Nanobody mutations against a YabP/YqfC family sporulation protein

A tyrosine on a beta strand, offering both an aromatic face and a hydroxyl group, is the most distinctive residue of the site discussed here. It belongs to a YabP/YqfC family sporulation protein from Oscillospiraceae, and the sequence below may be just one domain of that protein. The binder was a 118-residue nanobody (VHH). All structures and outcomes here were computed, and none was measured in an assay.

Target sequence: MKRKIKQKIKETLAFPAEVIMDSPKIVLEANYNVWIENYIGIIEYSDKEVKVNTADFIVKITGESLLMDFVTNEDLSISGKITSVVYE

Starting nanobody: EVQLVESGGGLVQPGGSLRLSCAASGYISSFNLVGWYRQAPGKGREFVAAIINEDQLFYADSVKGRFTISRDNSKNTVYLQMNSLRAEDTAVYYCAALRRGSSSGGYWGQGTQVTVSS

Computed backbone of the complex, before any changes:
């Protein structure tokens, strides 16, 4: 799902607009997959640790054999043996 | 439909340099992730470096400061510049790519051997 058009909202308002950002949606499938929708960017990517920036917090995924299944400008999916998911 | 072909491997002395190339049959600008993995004899495949979303660069701790990943969209090629090579860098190096918008997994090359030995 695309983010709302925050730049256009900002440009059409008469007062300073706060950046409107959707909260991330995070789906865990057991301990082998994490799907994240509405992420801002990737801070760290390796086979042991992935850090993903979002509007609300950083999602830190720790594990073994971590691999990006797919990544778009709206969502991403990480598979592997996941040992922790921490919000920082 | 997409093929990745690595080249540039070989035998090199410790402290030496090599540049690996990965030529793609499809446009590399259509991939959200391009990267390098390696596999040493008797070990699992490990992450080396990646470019994600065109311009974010990530490296394994063991290669930071020594290896540089880059891409040239006009030549449809991904590179791995490897400097200050050590014996533990000996491995088969694989190019990997994930197509934008695809849920069908990624593509892997056949690999190129890098041997660091005196």
């Amino acid at each position: 799902m695309k983010r709302k058009i925050k730049q256009k909202i900002k440009e059409t308002l008469a007062f300073p607009a706060e950046v409107i950002m959707d909260s991330p949606k995070i789906v865990l499938e057991a301990n082998y997959n994490v799907w994240i929708e509405n992420y801002i960017g990737i801070i760290e990517y390796s086979d042991k640790e992935v850090k993903v920036n979002t509007a609300d917090f950083i999602v830190k995924i720790t594990g073994e054999s971590l691999l990006m299944d797919f990544v778009t400008n709206e969502d991403l999916s990480i598979s592997g043996k996941i040992t922790s998911v921490v919000y920082e | 439909e997409v093929q990745l072909v690595e080249s540039g491997g070989g035998l090199v002395q410790p402290g030496g340099s090599l540049r690996l190339s990965c030529a793609a049959s499809g446009y590399i600008s259509s991939f959200n992730l391009v990267g390098w993995y390696r596999q040493a004899p008797g070990k699992g495949r490990e992450f080396v470096a990646a470019i994600i979303n065109e311009d974010q660069l990530f490296y394994a701790d063991s290669v930071k400061g020594r290896f540089t990943i880059s891409r040239d969209n006009s030549k449809n090629t991904v590179y791995l510049q490897m400097n200050s090579l050590r014996a533990e860098d000996t491995a088969v190096y694989y190019c990997a790519a994930l197509r934008r918008g695809s849920s069908s997994g990624g593509y892997w090359g056949q690999g190129t051997q890098v041997t660091v030995s005196s």

Residues are numbered sequentially along each chain, with no antibody numbering scheme. The site included target strand residues I42 to Y45 and L67 to V71, plus loop residues Y39, S46, D47, T72 and N73. The starting nanobody could not be placed reliably on the target. In each round, a script made a mutation in the best design so far, and the two were compared.

Round 1. Changing A to F at position 50, in CDR2, gave a design that was expected to be a weaker binder than the start. Phenylalanine put a large ring where there had been only a methyl group. Neither version had a trustworthy binding mode, so no particular contact could be blamed, and the alanine stayed.

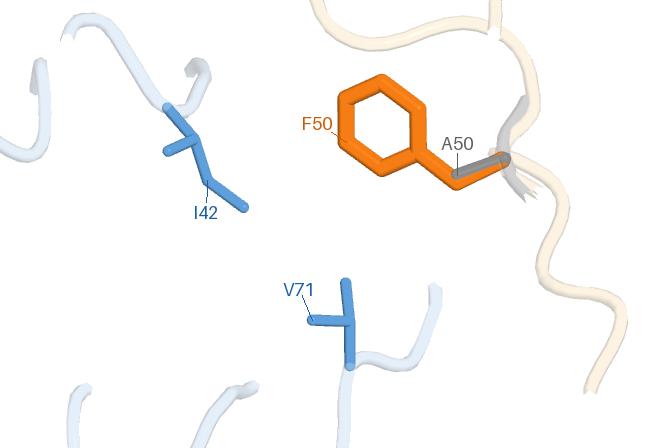
A to F at position 50 near target I42 and V71, with the old binder laid onto the new pose, the old side chain in gray, the new one in orange and target residues in blue. Each close-up shows one of several predicted models, with close polar atoms joined by dashes; only those that persist from model to model count as bonds in the text.

Round 2. The mutation L to Y at position 98, in CDR3, was predicted to destabilize the complex. Tyrosine is larger, flatter and more polar than leucine, but with the nanobody's placement uncertain both before and after, the structures offered no explanation. The starting design was retained.

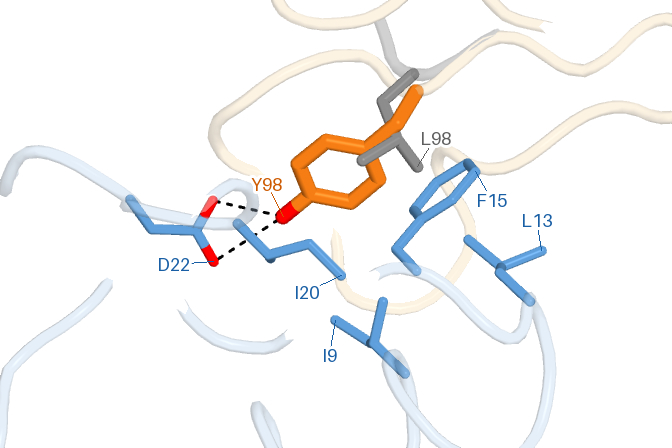
L to Y at position 98, with the old binder laid onto the new pose and target I9, L13, F15, I20 and D22 drawn.

Round 3. With G to R at position 101, also in CDR3, the nanobody was expected to be a weaker binder. This added a long, positively charged side chain and took away some backbone freedom. There was still no dependable model of the complex to show whether either mattered, and the mutation was dropped.

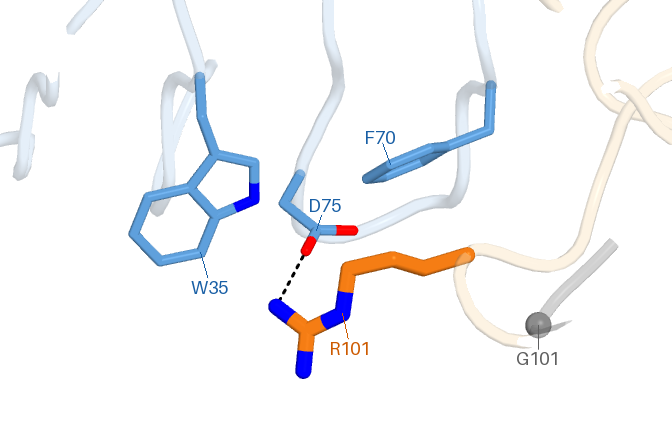
G to R at position 101, with the old binder laid onto the new pose and target W35, F70 and D75 drawn.

Round 4. Swapping L to S at position 33, in CDR1, was predicted to destabilize the complex. A hydrophobic side chain became a small polar one, leaving less surface to bury. That was a possible cost, though neither design docked convincingly enough to check it. The leucine was kept.

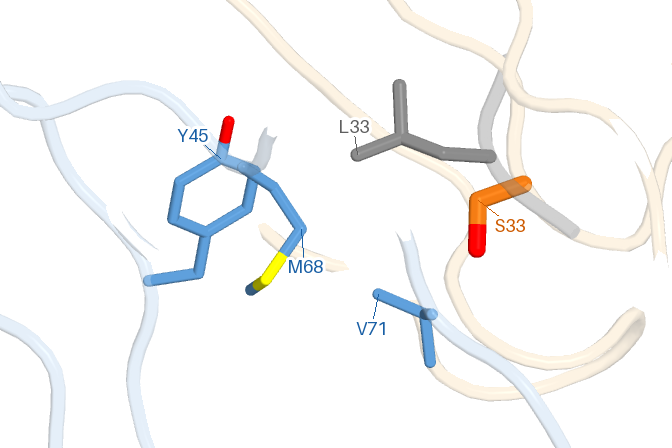
L to S at position 33, shown with target Y45, M68 and V71.

Round 5. The design with N to S at position 32, in CDR1, was expected to be a stronger binder. Where the asparagine version had no clear placement, this one settled onto the target, with S32 resting against target V71 and hydrogen bonding to its backbone. The exposed backbone of a strand can take a polar partner even when its side chains are hydrophobic, and serine may have fitted there more easily than the longer asparagine. This became the best design so far.

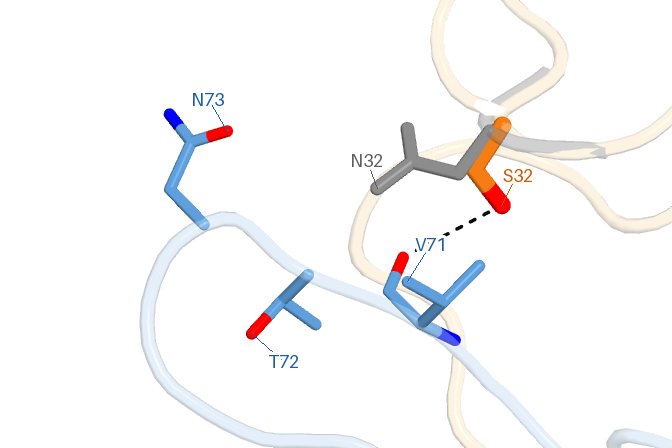
N to S at position 32, shown with target V71, T72 and N73.

Round 6. Making S to Q at position 104, in CDR3, left the predicted stability of the complex about the same. The serine had only grazed target D69, and the glutamine found no consistent partner despite its longer reach. This position seemed to contribute little, and the serine stayed.

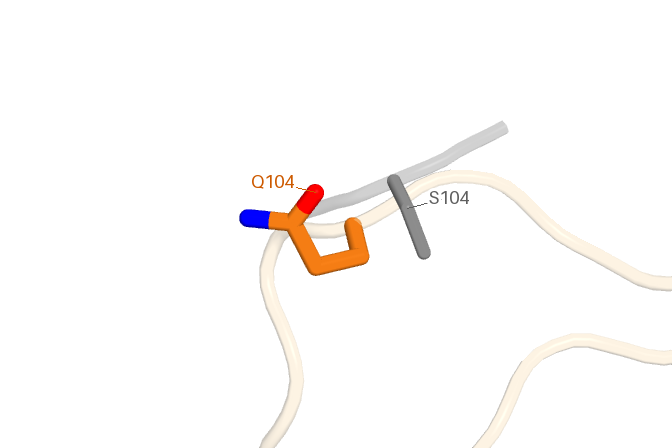
S to Q at position 104, with no target residue close enough to be drawn.

Round 7. Tried on the design carrying S32, L to Y at position 98 was predicted to destabilize the complex severely. The leucine had lain against target M68, D69 and F70, a stretch of strand where methionine and phenylalanine offer good hydrophobic partners. With tyrosine, the binding mode became uncertain again. Its rigid ring and hydroxyl probably could not fit where leucine had, and the mutation was discarded.

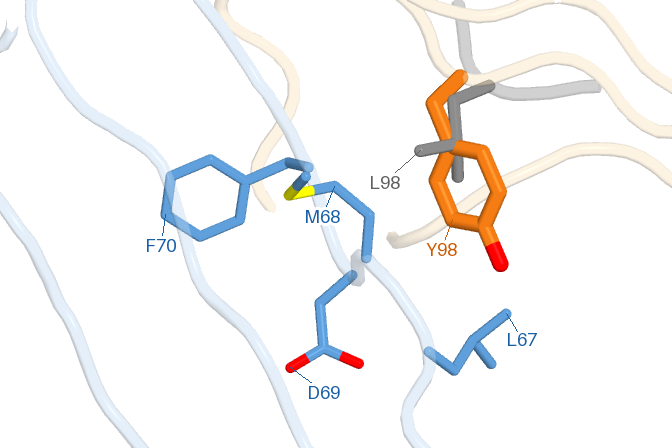
L to Y at position 98, shown with target L67, M68, D69 and F70.

Round 8. Going from S to G at position 32 produced what was expected to be a weaker binder. Glycine has no side chain to sit against target V71 or hydrogen bond to its backbone, and the nanobody lost its defined placement. Taken with the original asparagine, this suggested that the position needed a small side chain, with glycine offering too little and asparagine perhaps too much. S32 was kept.

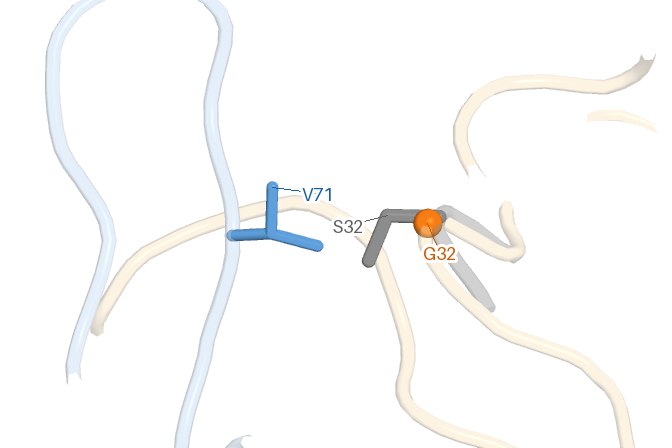
S to G at position 32, shown with target V71.

Round 9. The complex was predicted to be destabilized by L to V at position 98. Leucine's contacts with target M68, D69 and F70 gave way to a model too uncertain to interpret. Valine is also hydrophobic, but it is shorter and branches next to the backbone, so reach and shape apparently mattered too. The best design so far was unchanged.

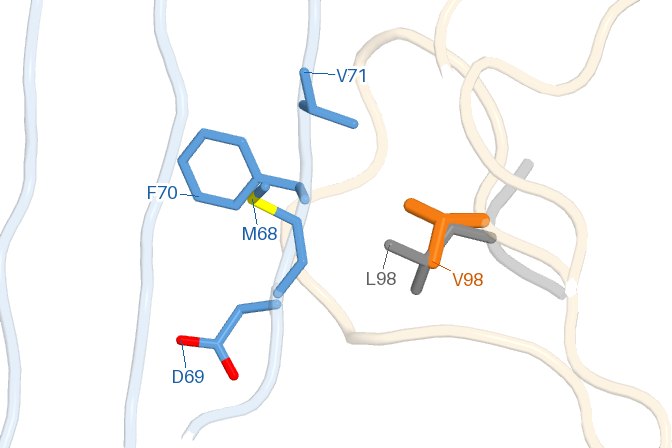
L to V at position 98, shown with target M68, D69, F70 and V71.

Round 10. A nanobody with L to P at position 98 was expected to be a weaker binder. Proline curls back onto its own backbone, so it probably could not cover target M68 through F70 as leucine had, and it may have bent the base of CDR3. No reliable arrangement of the complex emerged, and the mutation was not carried forward.

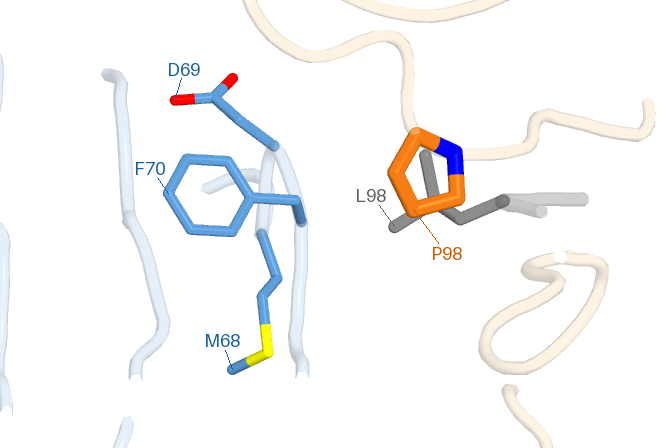
L to P at position 98, shown with target M68, D69 and F70.

Round 11. Changing L to A at position 98 was predicted to destabilize the complex by a wide margin. Alanine removed most of the side chain that had met target M68, D69 and F70, and the nanobody no longer docked with any certainty. Since a methyl group was unlikely to clash, this implied that leucine's own contacts were valuable. Leucine stayed.

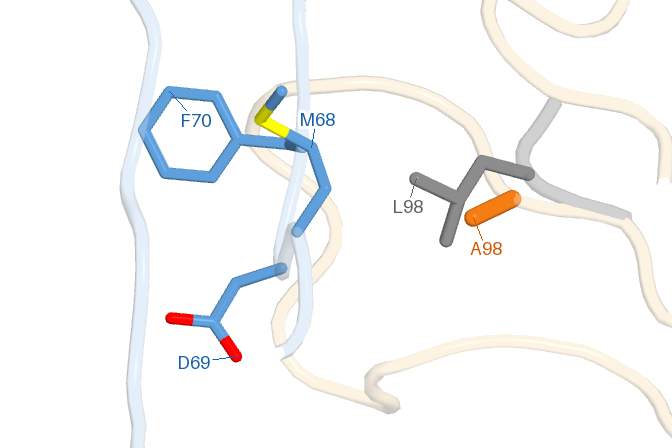
L to A at position 98, with the variant laid onto the earlier design's pose and target M68, D69 and F70 drawn.

Round 12. With L to K at position 98, the design was expected to be a much weaker binder. Lysine could in principle have paired with target D69, but the model showed no dependable interface. Placing a charge beside target M68 and F70 likely cost more than a salt bridge could repay. Leucine was retained, its size, shape and nonpolar character apparently all suiting this spot.

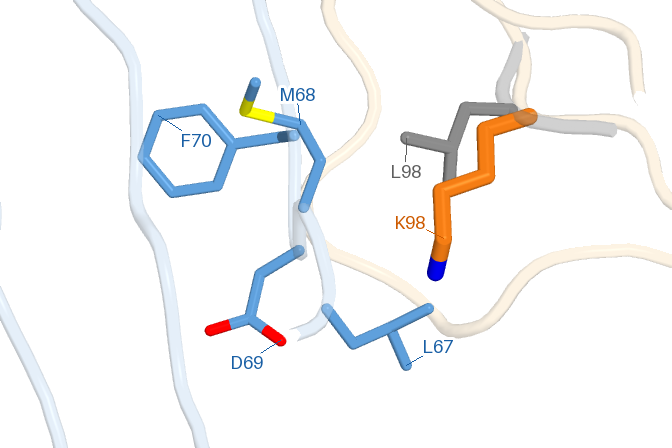
L to K at position 98, shown with target L67, M68, D69 and F70.

Round 13. The mutation Y to F at position 59, in CDR2, was predicted to be roughly neutral for the complex. Both rings made only glancing contact with target E44, so the hydroxyl seemed to matter little. Elsewhere, a backbone hydrogen bond between binder F47 and target D47 disappeared without an evident net penalty. With nothing gained, the tyrosine was kept.

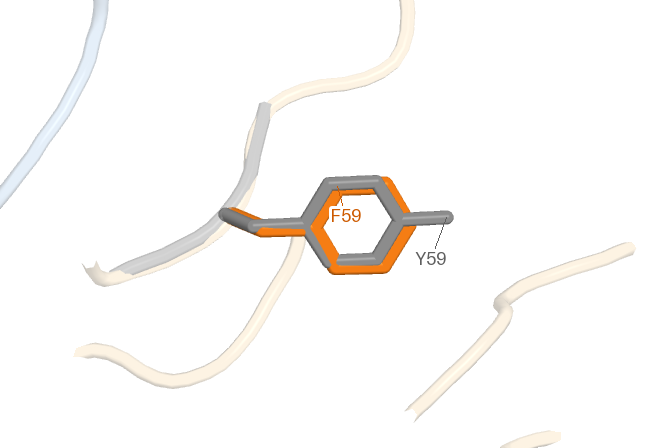
Y to F at position 59, with no target residue close enough to be drawn.

Round 14. Introducing G to P at position 106, in CDR3, was predicted to stabilize the complex greatly. The glycine had made no lasting contact, whereas the proline ring sat against target L67, a good match of two nonpolar surfaces. Proline also restricts the backbone and may have held the loop in a shape suited to binding, though the two effects could not be separated. The design with S32 and P106 became the best design so far.

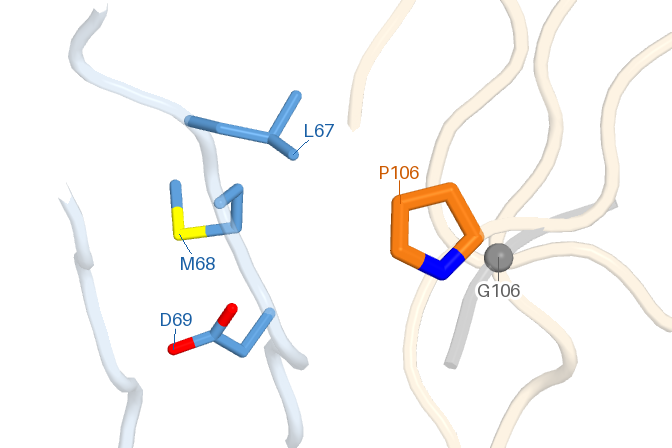
G to P at position 106, shown with target L67, M68 and D69.

Round 15. After N to L at position 53, in CDR2, the nanobody was expected to be a stronger binder. The asparagine had merely brushed target Y39 and V71, while the leucine nestled against target V71 and T72. The two side chains are similar in size, so the gain probably came from offering a hydrocarbon surface in place of an amide to the methyl groups of valine and threonine. L53 was carried forward with S32 and P106.

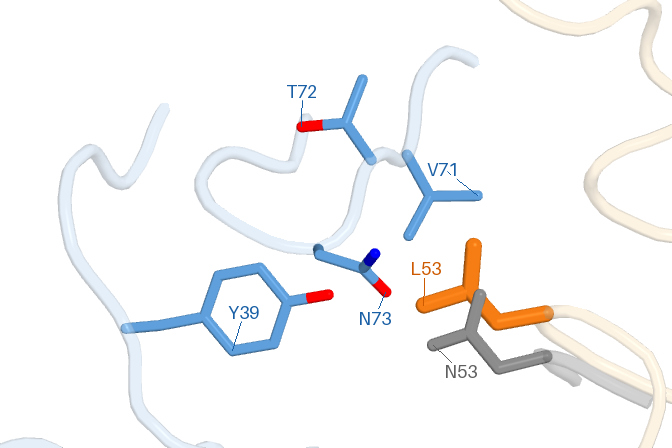
N to L at position 53, shown with target Y39, V71, T72 and N73.

Round 16. Repeated in this newer background, S to Q at position 104 gave a design expected to be about as strong a binder as before. Neither side chain engaged the target in a sustained way, which fitted a position outside the working interface. The serine remained.

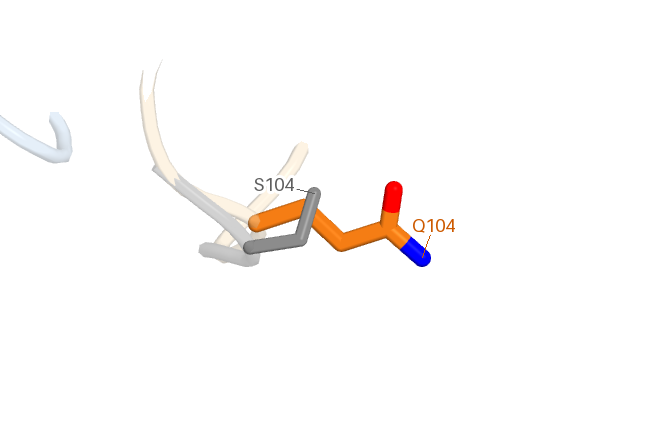
S to Q at position 104, with no target residue near enough to appear.

Round 17. Changing F to W at position 58, in CDR2, was predicted to destabilize the complex markedly. The phenylalanine had lain across target I42, E44 and Y45. Tryptophan kept those partners and also reached target I43, but binder L33 and A50 both lost contact with target Y45. The larger ring probably wedged the surfaces apart, gaining a local contact at the expense of the close fit around the tyrosine. F58 was kept.

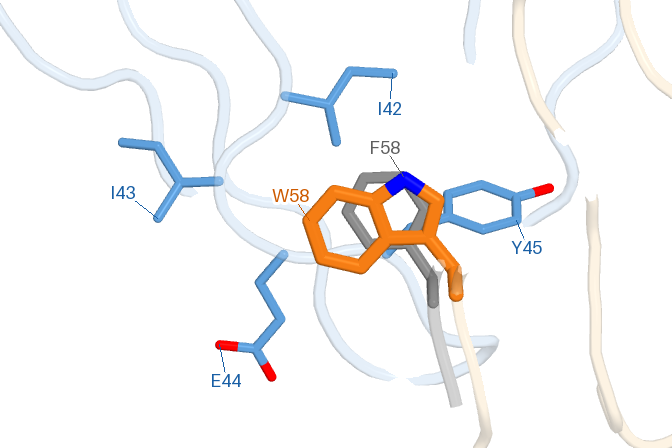
F to W at position 58, shown with target I42, I43, E44 and Y45.

The best design overall came from round 15 and carried N to S at position 32, N to L at position 53 and G to P at position 106. It was expected to be a far stronger binder than the start, and its interface was modelled with confidence.

Final nanobody: EVQLVESGGGLVQPGGSLRLSCAASGYISSFSLVGWYRQAPGKGREFVAAIILEDQLFYADSVKGRFTISRDNSKNTVYLQMNSLRAEDTAVYYCAALRRGSSSGPYWGQGTQVTVSS

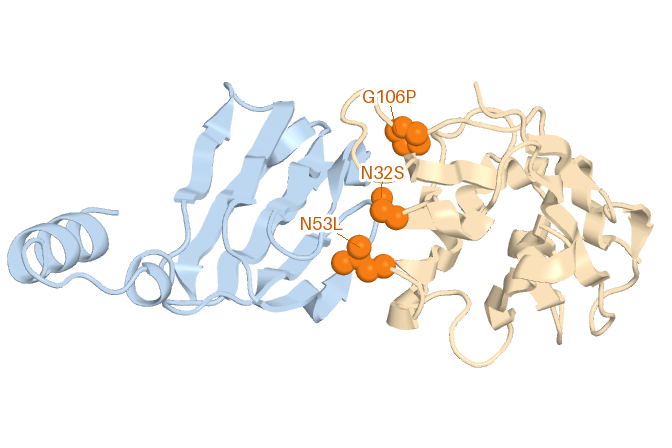
The whole final complex, with the target in pale blue, the binder in pale orange and the side chains that differ from the start as orange spheres.

So what did this target want? The predictions favored a close, mostly hydrophobic fit around target Y45. Binder L33, F47, A50, I52 and F58 surrounded it, and framework residue Y37 hydrogen bonded to it. Binder F47 also lay along target S46 and D47, with a backbone hydrogen bond to the latter. Phenylalanine was preferred to tryptophan at position 58. Alanine at 50 and leucine at 33 were each tested only before the binding mode was clear, and Y37, F47 and I52 were never varied, so the case for these rested mainly on the final model.

Along the strand from target L67 to V71, the predictions favored leucine at binder position 98 for target M68 through F70, and proline at 106, which joined binder Y37 and W108 against target L67. Around target V71 they favored a hydrophobic leucine at 53 and a small serine at 32. That serine still touched V71 in the final model, although its earlier hydrogen bond was no longer seen. The changes tried at binder positions 59 and 104 made little difference.

What the predictions argued against was any of the smaller, aromatic or charged replacements tried for L98, glycine or asparagine at 32, and extra bulk that loosened the binder's fit around target Y45.